Researcher: The target is the C-terminal domain of glutathione S-transferase APIC from Nicotiana tabacum: DPKKMPIMSVWMEVEGQKFEPHASKLTWELGIKPIIGMTTDDDAVKESEVQLSKVLDIYETRLAESKYLGGDSFTLVDLHHIPNIYYLMSTKVKEVFDSRPRVSAWCADILARPAWVKGLEKLQK

The starting design is a 64-residue minibinder: MSLIERAKKKGIYEETKSIAFEEYLELAESPEEFRSGNASKEIVDGRAFQFLLFFLFLKIKQLQ

A model of the two together, with the target as the first chain:
Amino acid sequence: DPKKMPIMSVWMEVEGQKFEPHASKLTWELGIKPIIGMTTDDDAVKESEVQLSKVLDIYETRLAESKYLGGDSFTLVDLHHIPNIYYLMSTKVKEVFDSRPRVSAWCADILARPAWVKGLEKLQK
Amino acid sequence: MSLIERAKKKGIYEETKSIAFEEYLELAESPEEFRSGNASKEIVDGRAFQFLLFFLFLKIKQLQ
């Protein structure tokens, strides 16, 4: 469907340019730095939470119009969010996602993908 | 020391890489999504690499 390609491209750009940088910064500061012996930069965490919140406000509006970010079905757009969301849901940042009902439900939906669950099981063995 | 260097030192890099790339492909709903131009090859390759980095992070964290 030709109309689906431009919509998908838009949301792929939003994910890559807005969501990913701030979510990855949080994962870096909260998760990765501690395991490699570096100190979390609390100011960077606060700033990234603010910016992530702005992105999720946009997602909350989009998810009122669409079951997934790219349309009626799960696509690469949603897929690219899974790693950061999976980790950040185990941190204080969970509140930023869960304070937005449609975002919260969407997170639960994409994290429940059987392929994701199976992949985590393989990793943990 | 980077995540990759740590993973190689711990002997988990190649297995984790295999798991991460296989997982990325399994999560994709359709080969048509990749062929239809929804994302450039460069974007897809970069994201598969980010999946690898993320799985390395999770595995190293588990081992600590």
């Amino acid at each position: 469907d030709p109309k689906k390609m431009p919509i998908m491209s838009v949301w792929m750009e939003v994910e890559g340019q807005k969501f990913e940088p701030h979510a990855s910064k949080l994962t870096w500061e909260l998760g990765i730095k501690p395991i490699i012996g570096m100190t979390t930069d609390d100011d960077a965490v606060k700033e990234s939470e603010v910016q992530l919140s702005k992105v999720l406000d946009i997602y909350e509006t989009r998810l009122a119009e669409s079951k997934y970010l790219g349309g009626d079905s799960f696509t690469l757009v949603d897929l690219h969010h899974i790693p950061n969301i999976y980790y950040l849901m185990s941190t204080k940042v969970k509140e930023v996602f869960d304070s937005r009902p449609r975002v919260s439900a969407w997170c639960a939906d994409i994290l429940a993908r059987p392929a994701w669950v199976k992949g985590l099981e393989k990793l943990q063995k | 020391m980077s995540l990759i260097e740590r993973a190689k030192k711990k002997g988990i890099y190649e297995e984790t890489k295999s798991i991460a790339f296989e997982e990325y492909l399994e999560l994709a709903e359709s080969p048509e999504e990749f062929r239809s131009g929804n994302a450039s090859k460069e974007i897809v390759d970069g994201r598969a690499f980010q999946f690898l980095l993320f799985f390395l992070f999770l595995k190293i964290k588990q081992l600590q």

Where do they meet?

Modeller: Mostly along the target's helices. Binder helices 2 and 4 cover a largely hydrophobic surface that includes target Leu79, Pro83, Trp116 and Leu123, with salt bridges to target Glu15, Arg113 and Lys122. Every structure and outcome here reflects a computed view of the interface rather than a laboratory measurement. Each mutant is compared with the template, the best design so far.

Researcher: Does the F34Y, I43M mutant bind less or more avidly than the template?

Modeller: Far less avidly, by prediction. Binder Tyr34 rests against target Leu76 as phenylalanine does, while binder Met43 turns a glancing contact with target Met12 into packing. These contacts don't explain the drop.

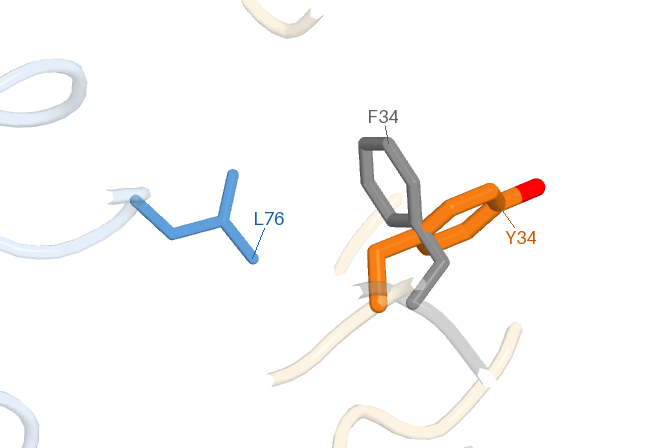
F34Y beside target Leu76, with the old side chain gray, the new one orange and the target blue. These views use one predicted model apiece and draw its polar contacts as dashes; only those that persist from model to model count as bonds in the text.

Researcher: Do E26K and R47K give the target a stronger partner?

Modeller: No, a much weaker one is predicted. Binder Lys26 brings positive charge near target Lys122, which may repel it. Binder Lys47 keeps the salt bridge to target Glu15 but loses arginine's packing against target Glu20. Either change could be responsible.

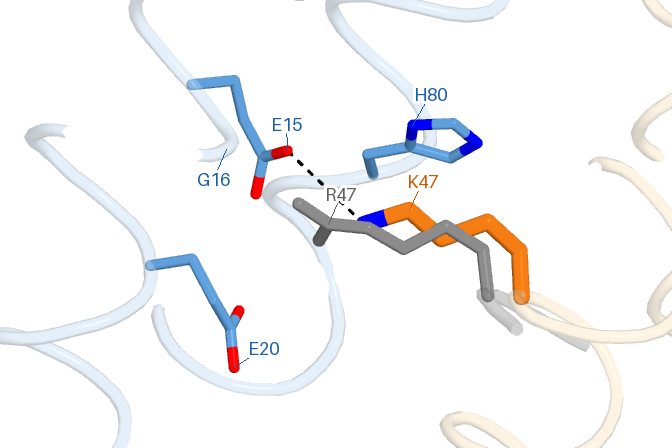
R47K with target Glu15, Glu20 and His80.

Researcher: How would you describe the impact of P31T and Q62Y on binding?

Modeller: Positive in the prediction, and this mutant becomes the template. In a binder loop, Pro31 has no stable contact, whereas Thr31 lies against target Phe74, Thr75 and Leu76. Neighbouring binder Glu32 and Glu33 gain hydrogen bonds to the target backbone, perhaps because removing proline frees the loop. Binder Tyr62 retains glutamine's partner, target Gln124, and adds packing with target Leu123 and a hydrogen bond to target Tyr86. The credit can't be divided.

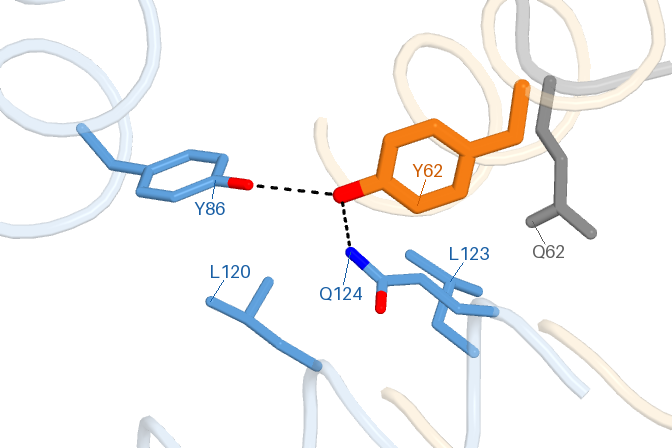
Q62Y with target Tyr86, Leu123 and Gln124.

Researcher: With E33R and L58F, is binding less or more avid?

Modeller: Less avid, as modelled. Binder Glu33 contacts target Met8, Thr75 and Leu76 and hydrogen-bonds to that leucine's backbone; arginine only grazes the methionine. Binder Phe58 adds target Leu120 and Gln124 to leucine's contacts. Losing a hydrogen-bond acceptor at 33 is a plausible cause, though it isn't isolated.

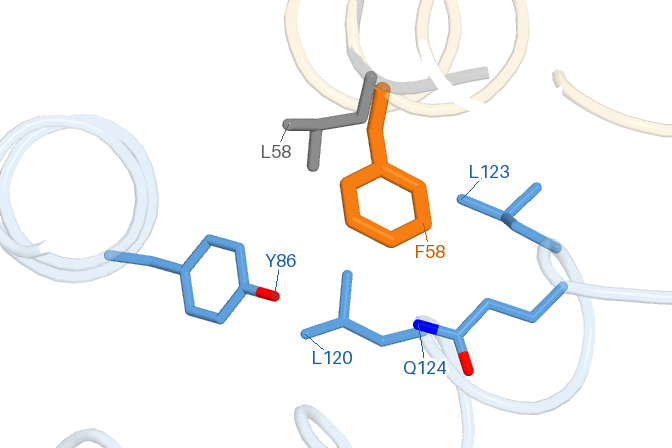
L58F among target Tyr86, Leu120, Leu123 and Gln124.

Researcher: Could S30E with E32V make a stronger partner?

Modeller: Yes, a stronger one is predicted, and both changes enter the template. Binder Ser30 only brushes target Phe74, while the longer glutamate packs there and forms a salt bridge with target Arg113. Binder Val32 preserves the backbone hydrogen bond to target Phe74 and adds contact with target Met8 and Thr75. Charge pairing and nonpolar packing may both help.

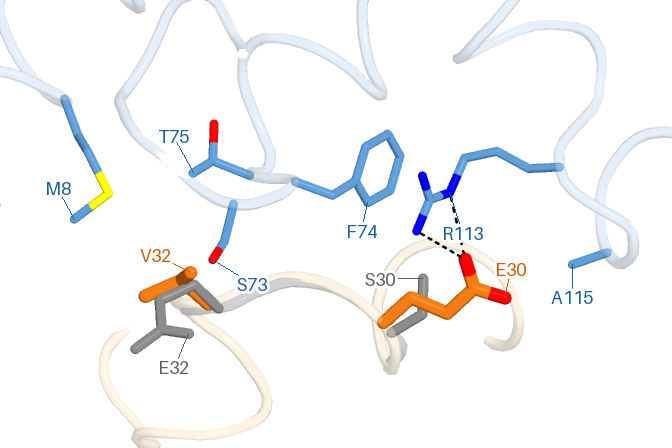
S30E and E32V with target Met8, Phe74, Thr75 and Arg113.

Researcher: What is the impact of F54W and Q64N?

Modeller: Strongly negative, the prediction says. Either ring at binder position 54 meets target Thr27, Pro83, Asn84 and Tyr87, and either amide at 64 scarcely reaches target Ile35. The unchanged partners leave the loss unexplained.

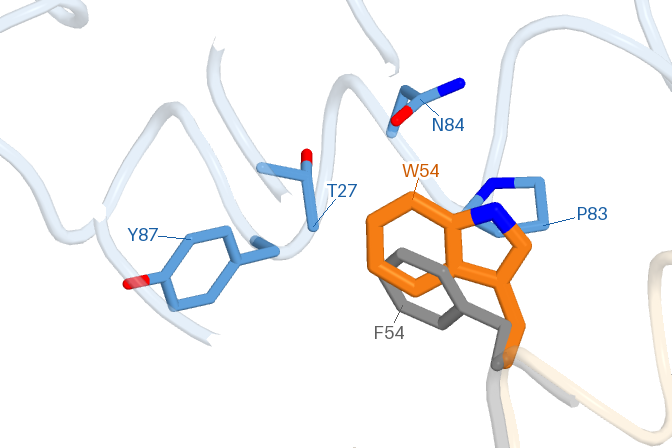
F54W among target Thr27, Pro83, Asn84 and Tyr87.

Researcher: Does the T16W, F57V mutant bind less or more avidly?

Modeller: Much less avidly, as computed. Binder Trp16 reaches target Lys122 and Leu123, where threonine makes little contact. However, binder Phe57 spans target Thr27, Gly31, Ile32, Ile35 and Tyr87, and valine keeps only the isoleucines. It is probably too small for that patch, although the tryptophan could also hurt.

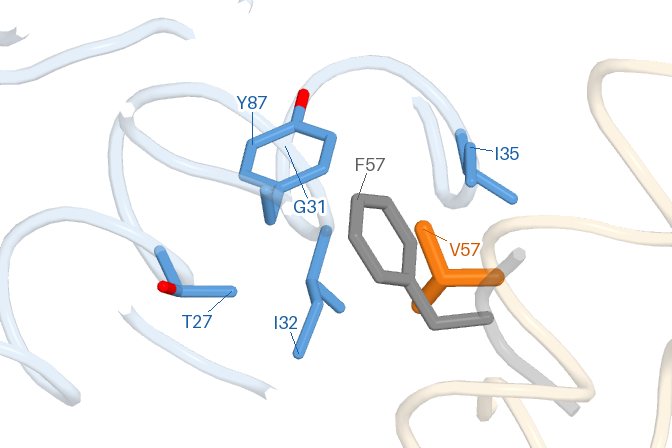
F57V with target Thr27, Gly31, Ile32, Ile35 and Tyr87.

Researcher: Do Y24S and F51I give the target a stronger partner?

Modeller: No, a far weaker one is expected. Binder Tyr24 lies against target Leu79 and His80 and hydrogen-bonds to the histidine; serine holds neither. Binder Phe51 covers target Leu79, Pro83 and Trp116, while isoleucine merely skims the latter two. Removing both rings likely leaves the centre underpacked.

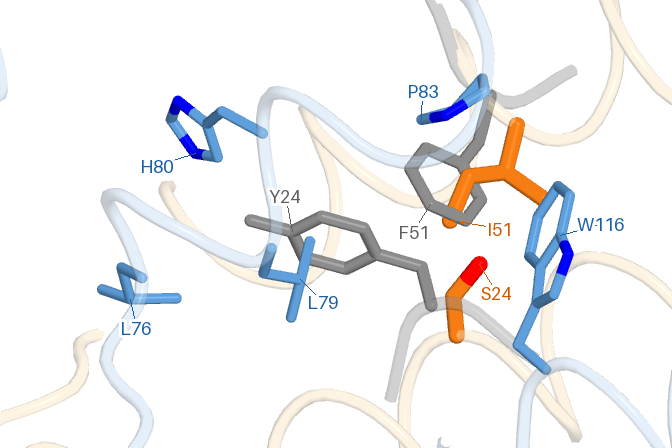
Y24S and F51I with target Leu79, His80, Pro83 and Trp116.

Researcher: How does F55W affect binding?

Modeller: Very negatively, by prediction. Binder Phe55 contacts target Trp116 and Leu123, and tryptophan adds target Gly119 and Leu120. The larger ring may crowd that helix, so touching more residues need not mean fitting better.

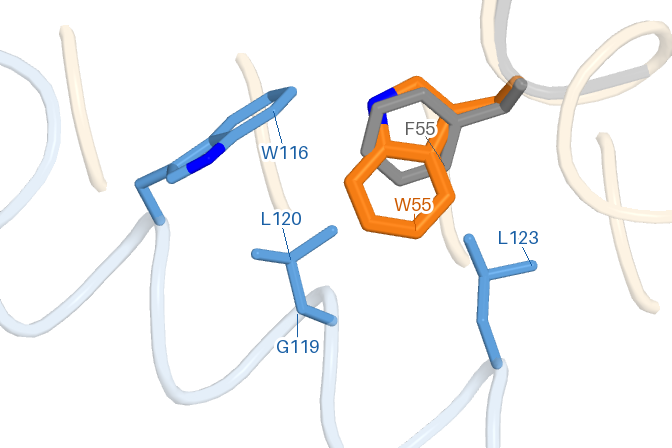
F55W against target Trp116, Gly119, Leu120 and Leu123.

Researcher: Is binding less or more avid with E23Y and E26D?

Modeller: Far less avid, as modelled. Binder Glu23 hydrogen-bonds to the backbone of target Trp116 and Gly119; tyrosine packs there without those bonds. Binder position 26 makes little contact either way. The missing bonds may matter, but the two effects aren't separated.

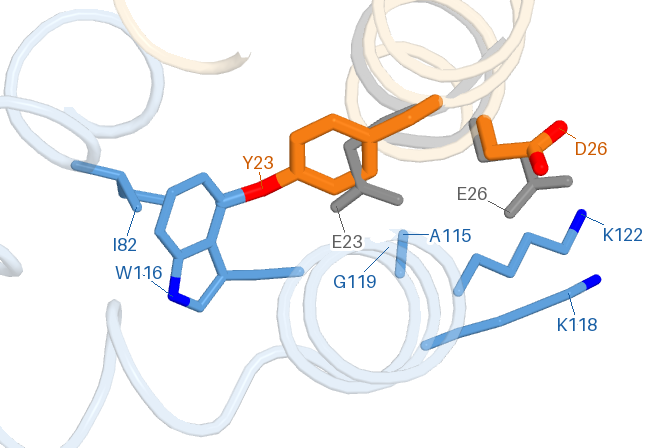
E23Y and E26D near target Ala115, Trp116, Gly119 and Lys122.

Researcher: Would E23L with R47L make a stronger partner?

Modeller: No, a weaker one is predicted. Binder Leu23 also packs without glutamate's hydrogen bonds. Binder Leu47 stays against target His80 but cannot form arginine's salt bridge to target Glu15. Nonpolar contact seems a poor substitute at one or both sites.

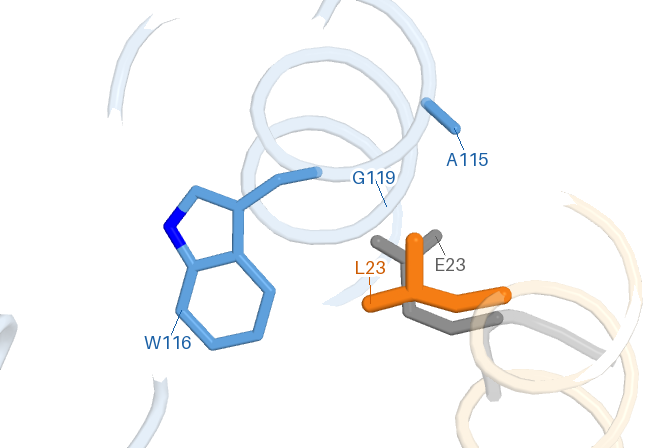
E23L beside target Ala115, Trp116 and Gly119.

Researcher: How would you describe the impact of R6K?

Modeller: Negligible in the prediction, so the template keeps arginine. Binder Arg6 packs against target Ile36 and hydrogen-bonds to its backbone, whereas lysine bonds to the backbone of target Ile35. Either long donor apparently serves.

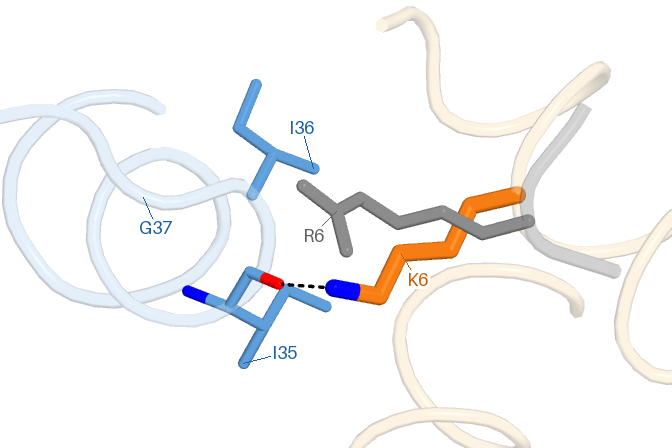
R6K near target Ile35, Ile36 and Gly37.

Researcher: Does the mutant with R47K alone bind less or more avidly?

Modeller: Less avidly, as computed. Both side chains pair with target Glu15 and touch target His80, but binder Tyr24 loses its packing against that histidine. Charge alone seems insufficient; arginine's broad, flat end may help organize the neighbouring contacts.

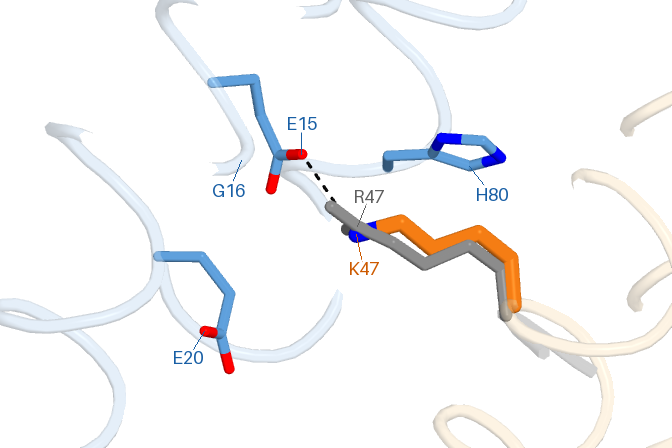
R47K alongside target Glu15, Glu20 and His80.

Researcher: Does L3Y give the target a stronger partner?

Modeller: No, a weaker one is expected. Binder Leu3 sits against target Ile32, while tyrosine finds no lasting contact, and binder Arg6 lets go of target Ile36. The bulkier ring may displace binder helix 1.

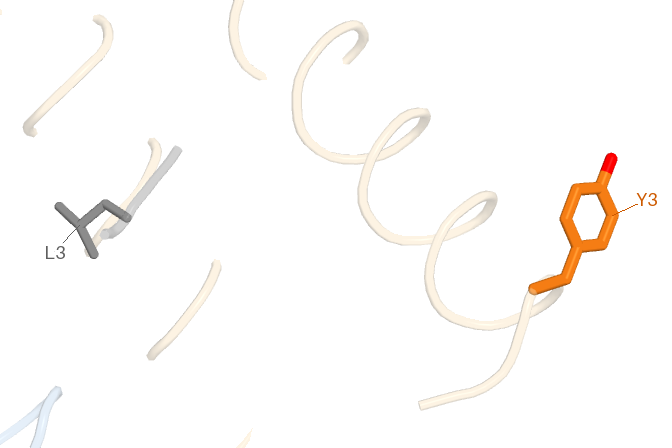
L3Y, with the old binder laid onto the new pose and no target residue near enough to draw.

Researcher: What is the impact of I19L and L27F?

Modeller: Strongly negative, as modelled. Binder Leu19 keeps target Lys122 and adds target Leu123, while binder Phe27 adds target Phe74 and Arg113 to leucine's contacts. Meanwhile binder Glu22 loses its salt bridge to target Lys122, and binder Glu23 loses its hold on target Trp116. The new packing may push binder helix 2 out of position.

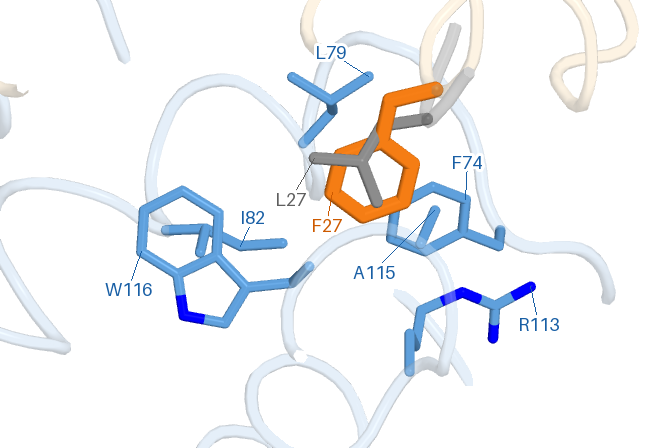
L27F among target Phe74, Leu79, Arg113 and Trp116.

Researcher: With T31P and Q64N, is binding less or more avid?

Modeller: Far less avid, by prediction. The mutant can't be placed reliably, so its contacts are unknown. Proline could undo the packing of binder Thr31 against target Phe74, Thr75 and Leu76. Still, Q64N also appears in an earlier poor mutant and can't be cleared.

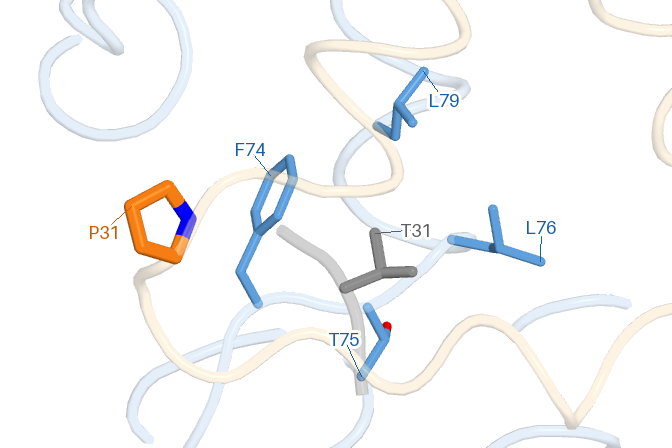
T31P laid onto the template's pose, beside target Phe74, Thr75, Leu76 and Leu79.

Researcher: Do T16W and T31W make a stronger partner?

Modeller: No, a much weaker one is predicted, again without a trustworthy arrangement. Tryptophan may be too large for the place binder Thr31 occupies. But both mutants carrying T16W fare badly, so that change may contribute, even though binder Thr16 hardly meets target Leu123.

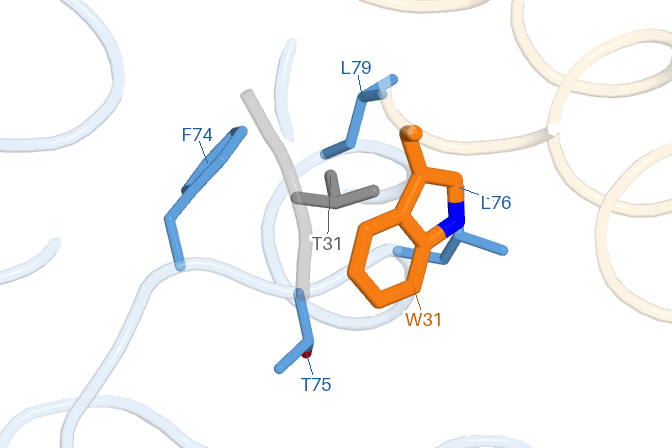
T31W superimposed on the template's pose, near target Phe74, Thr75, Leu76 and Leu79.

Researcher: How does E33D affect binding?

Modeller: Positively, as computed, and it joins the template. Binder Asp33 keeps glutamate's contacts, including the hydrogen bond to the backbone of target Leu76. Binder Thr31 gains target Leu79, binder Ile43 gains target Met12, and binder Val32 trades target Thr75 for Ser73. The shorter acid may let this region settle closer.

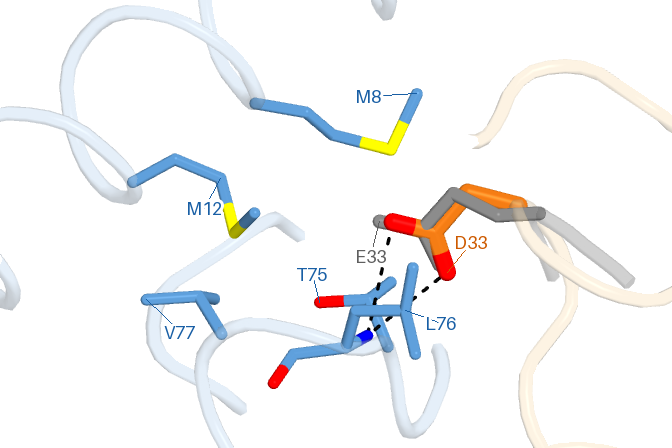
E33D with target Met8, Met12, Thr75 and Leu76.

Researcher: Does the V44L mutant bind less or more avidly?

Modeller: About equally avidly, by prediction, so valine stays. Binder Leu44 packs against target Leu76, which valine only grazes. The contact may add little because binder Thr31, Asp33 and Phe34 already touch that residue.

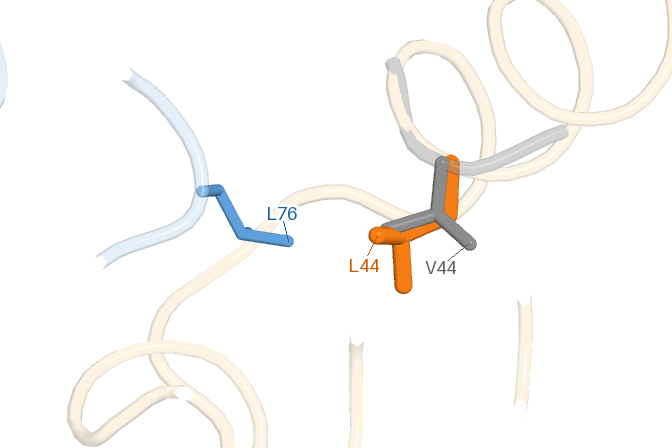
V44L beside target Leu76.

Researcher: Which design comes out best overall?

Modeller: The one carrying S30E, P31T, E32V, E33D and Q62Y: MSLIERAKKKGIYEETKSIAFEEYLELAEETVDFRSGNASKEIVDGRAFQFLLFFLFLKIKYLQ

Its predicted binding is far better than the starting design's, and its interface is modelled with confidence.

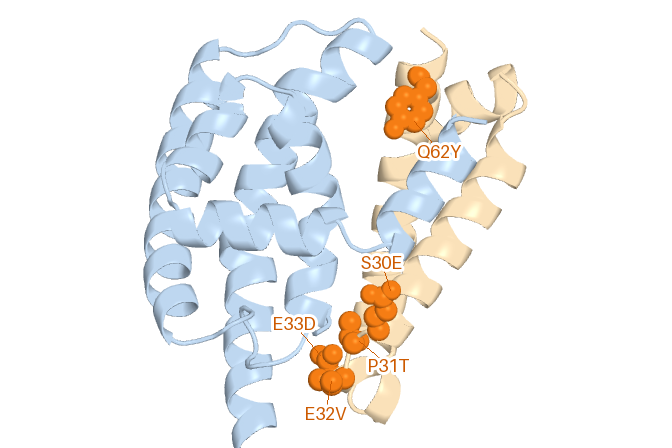
The whole final complex, with the target pale blue, the binder pale orange and side chains that differ from the start as orange spheres.

Researcher: What does this target want from a binder?

Modeller: The predictions favor a closely fitted hydrophobic centre. Binder Tyr24, Leu27 and Phe51 gather around target Leu79, binder Phe54 covers target Pro83 and Tyr87, and binder Phe55 meets target Trp116 and Leu123. Binder Phe57 and Leu3 share target Ile32, while binder Leu58 and Tyr62 lie against target Leu123.

They also favor specific polar partners: arginine at binder position 47 for target Glu15, glutamate at 23 for the backbone of target Trp116, and glutamate at 30 for target Arg113. Compact side chains at binder positions 31 to 33, ending in aspartate, appear to suit the target stretch from Ser73 to Leu76.

The clearest things to avoid, from single changes, are tryptophan at binder position 55, tyrosine at 3 and lysine at 47. With less certainty, paired changes argue against shrinking the central aromatics, enlarging 27 or 54, putting proline or tryptophan at 31, removing the acid at 23, or placing positive charge at 26 or 33. Extra contact alone doesn't reliably improve predicted binding; the favored mutants add it while largely preserving the existing packing and hydrogen bonds.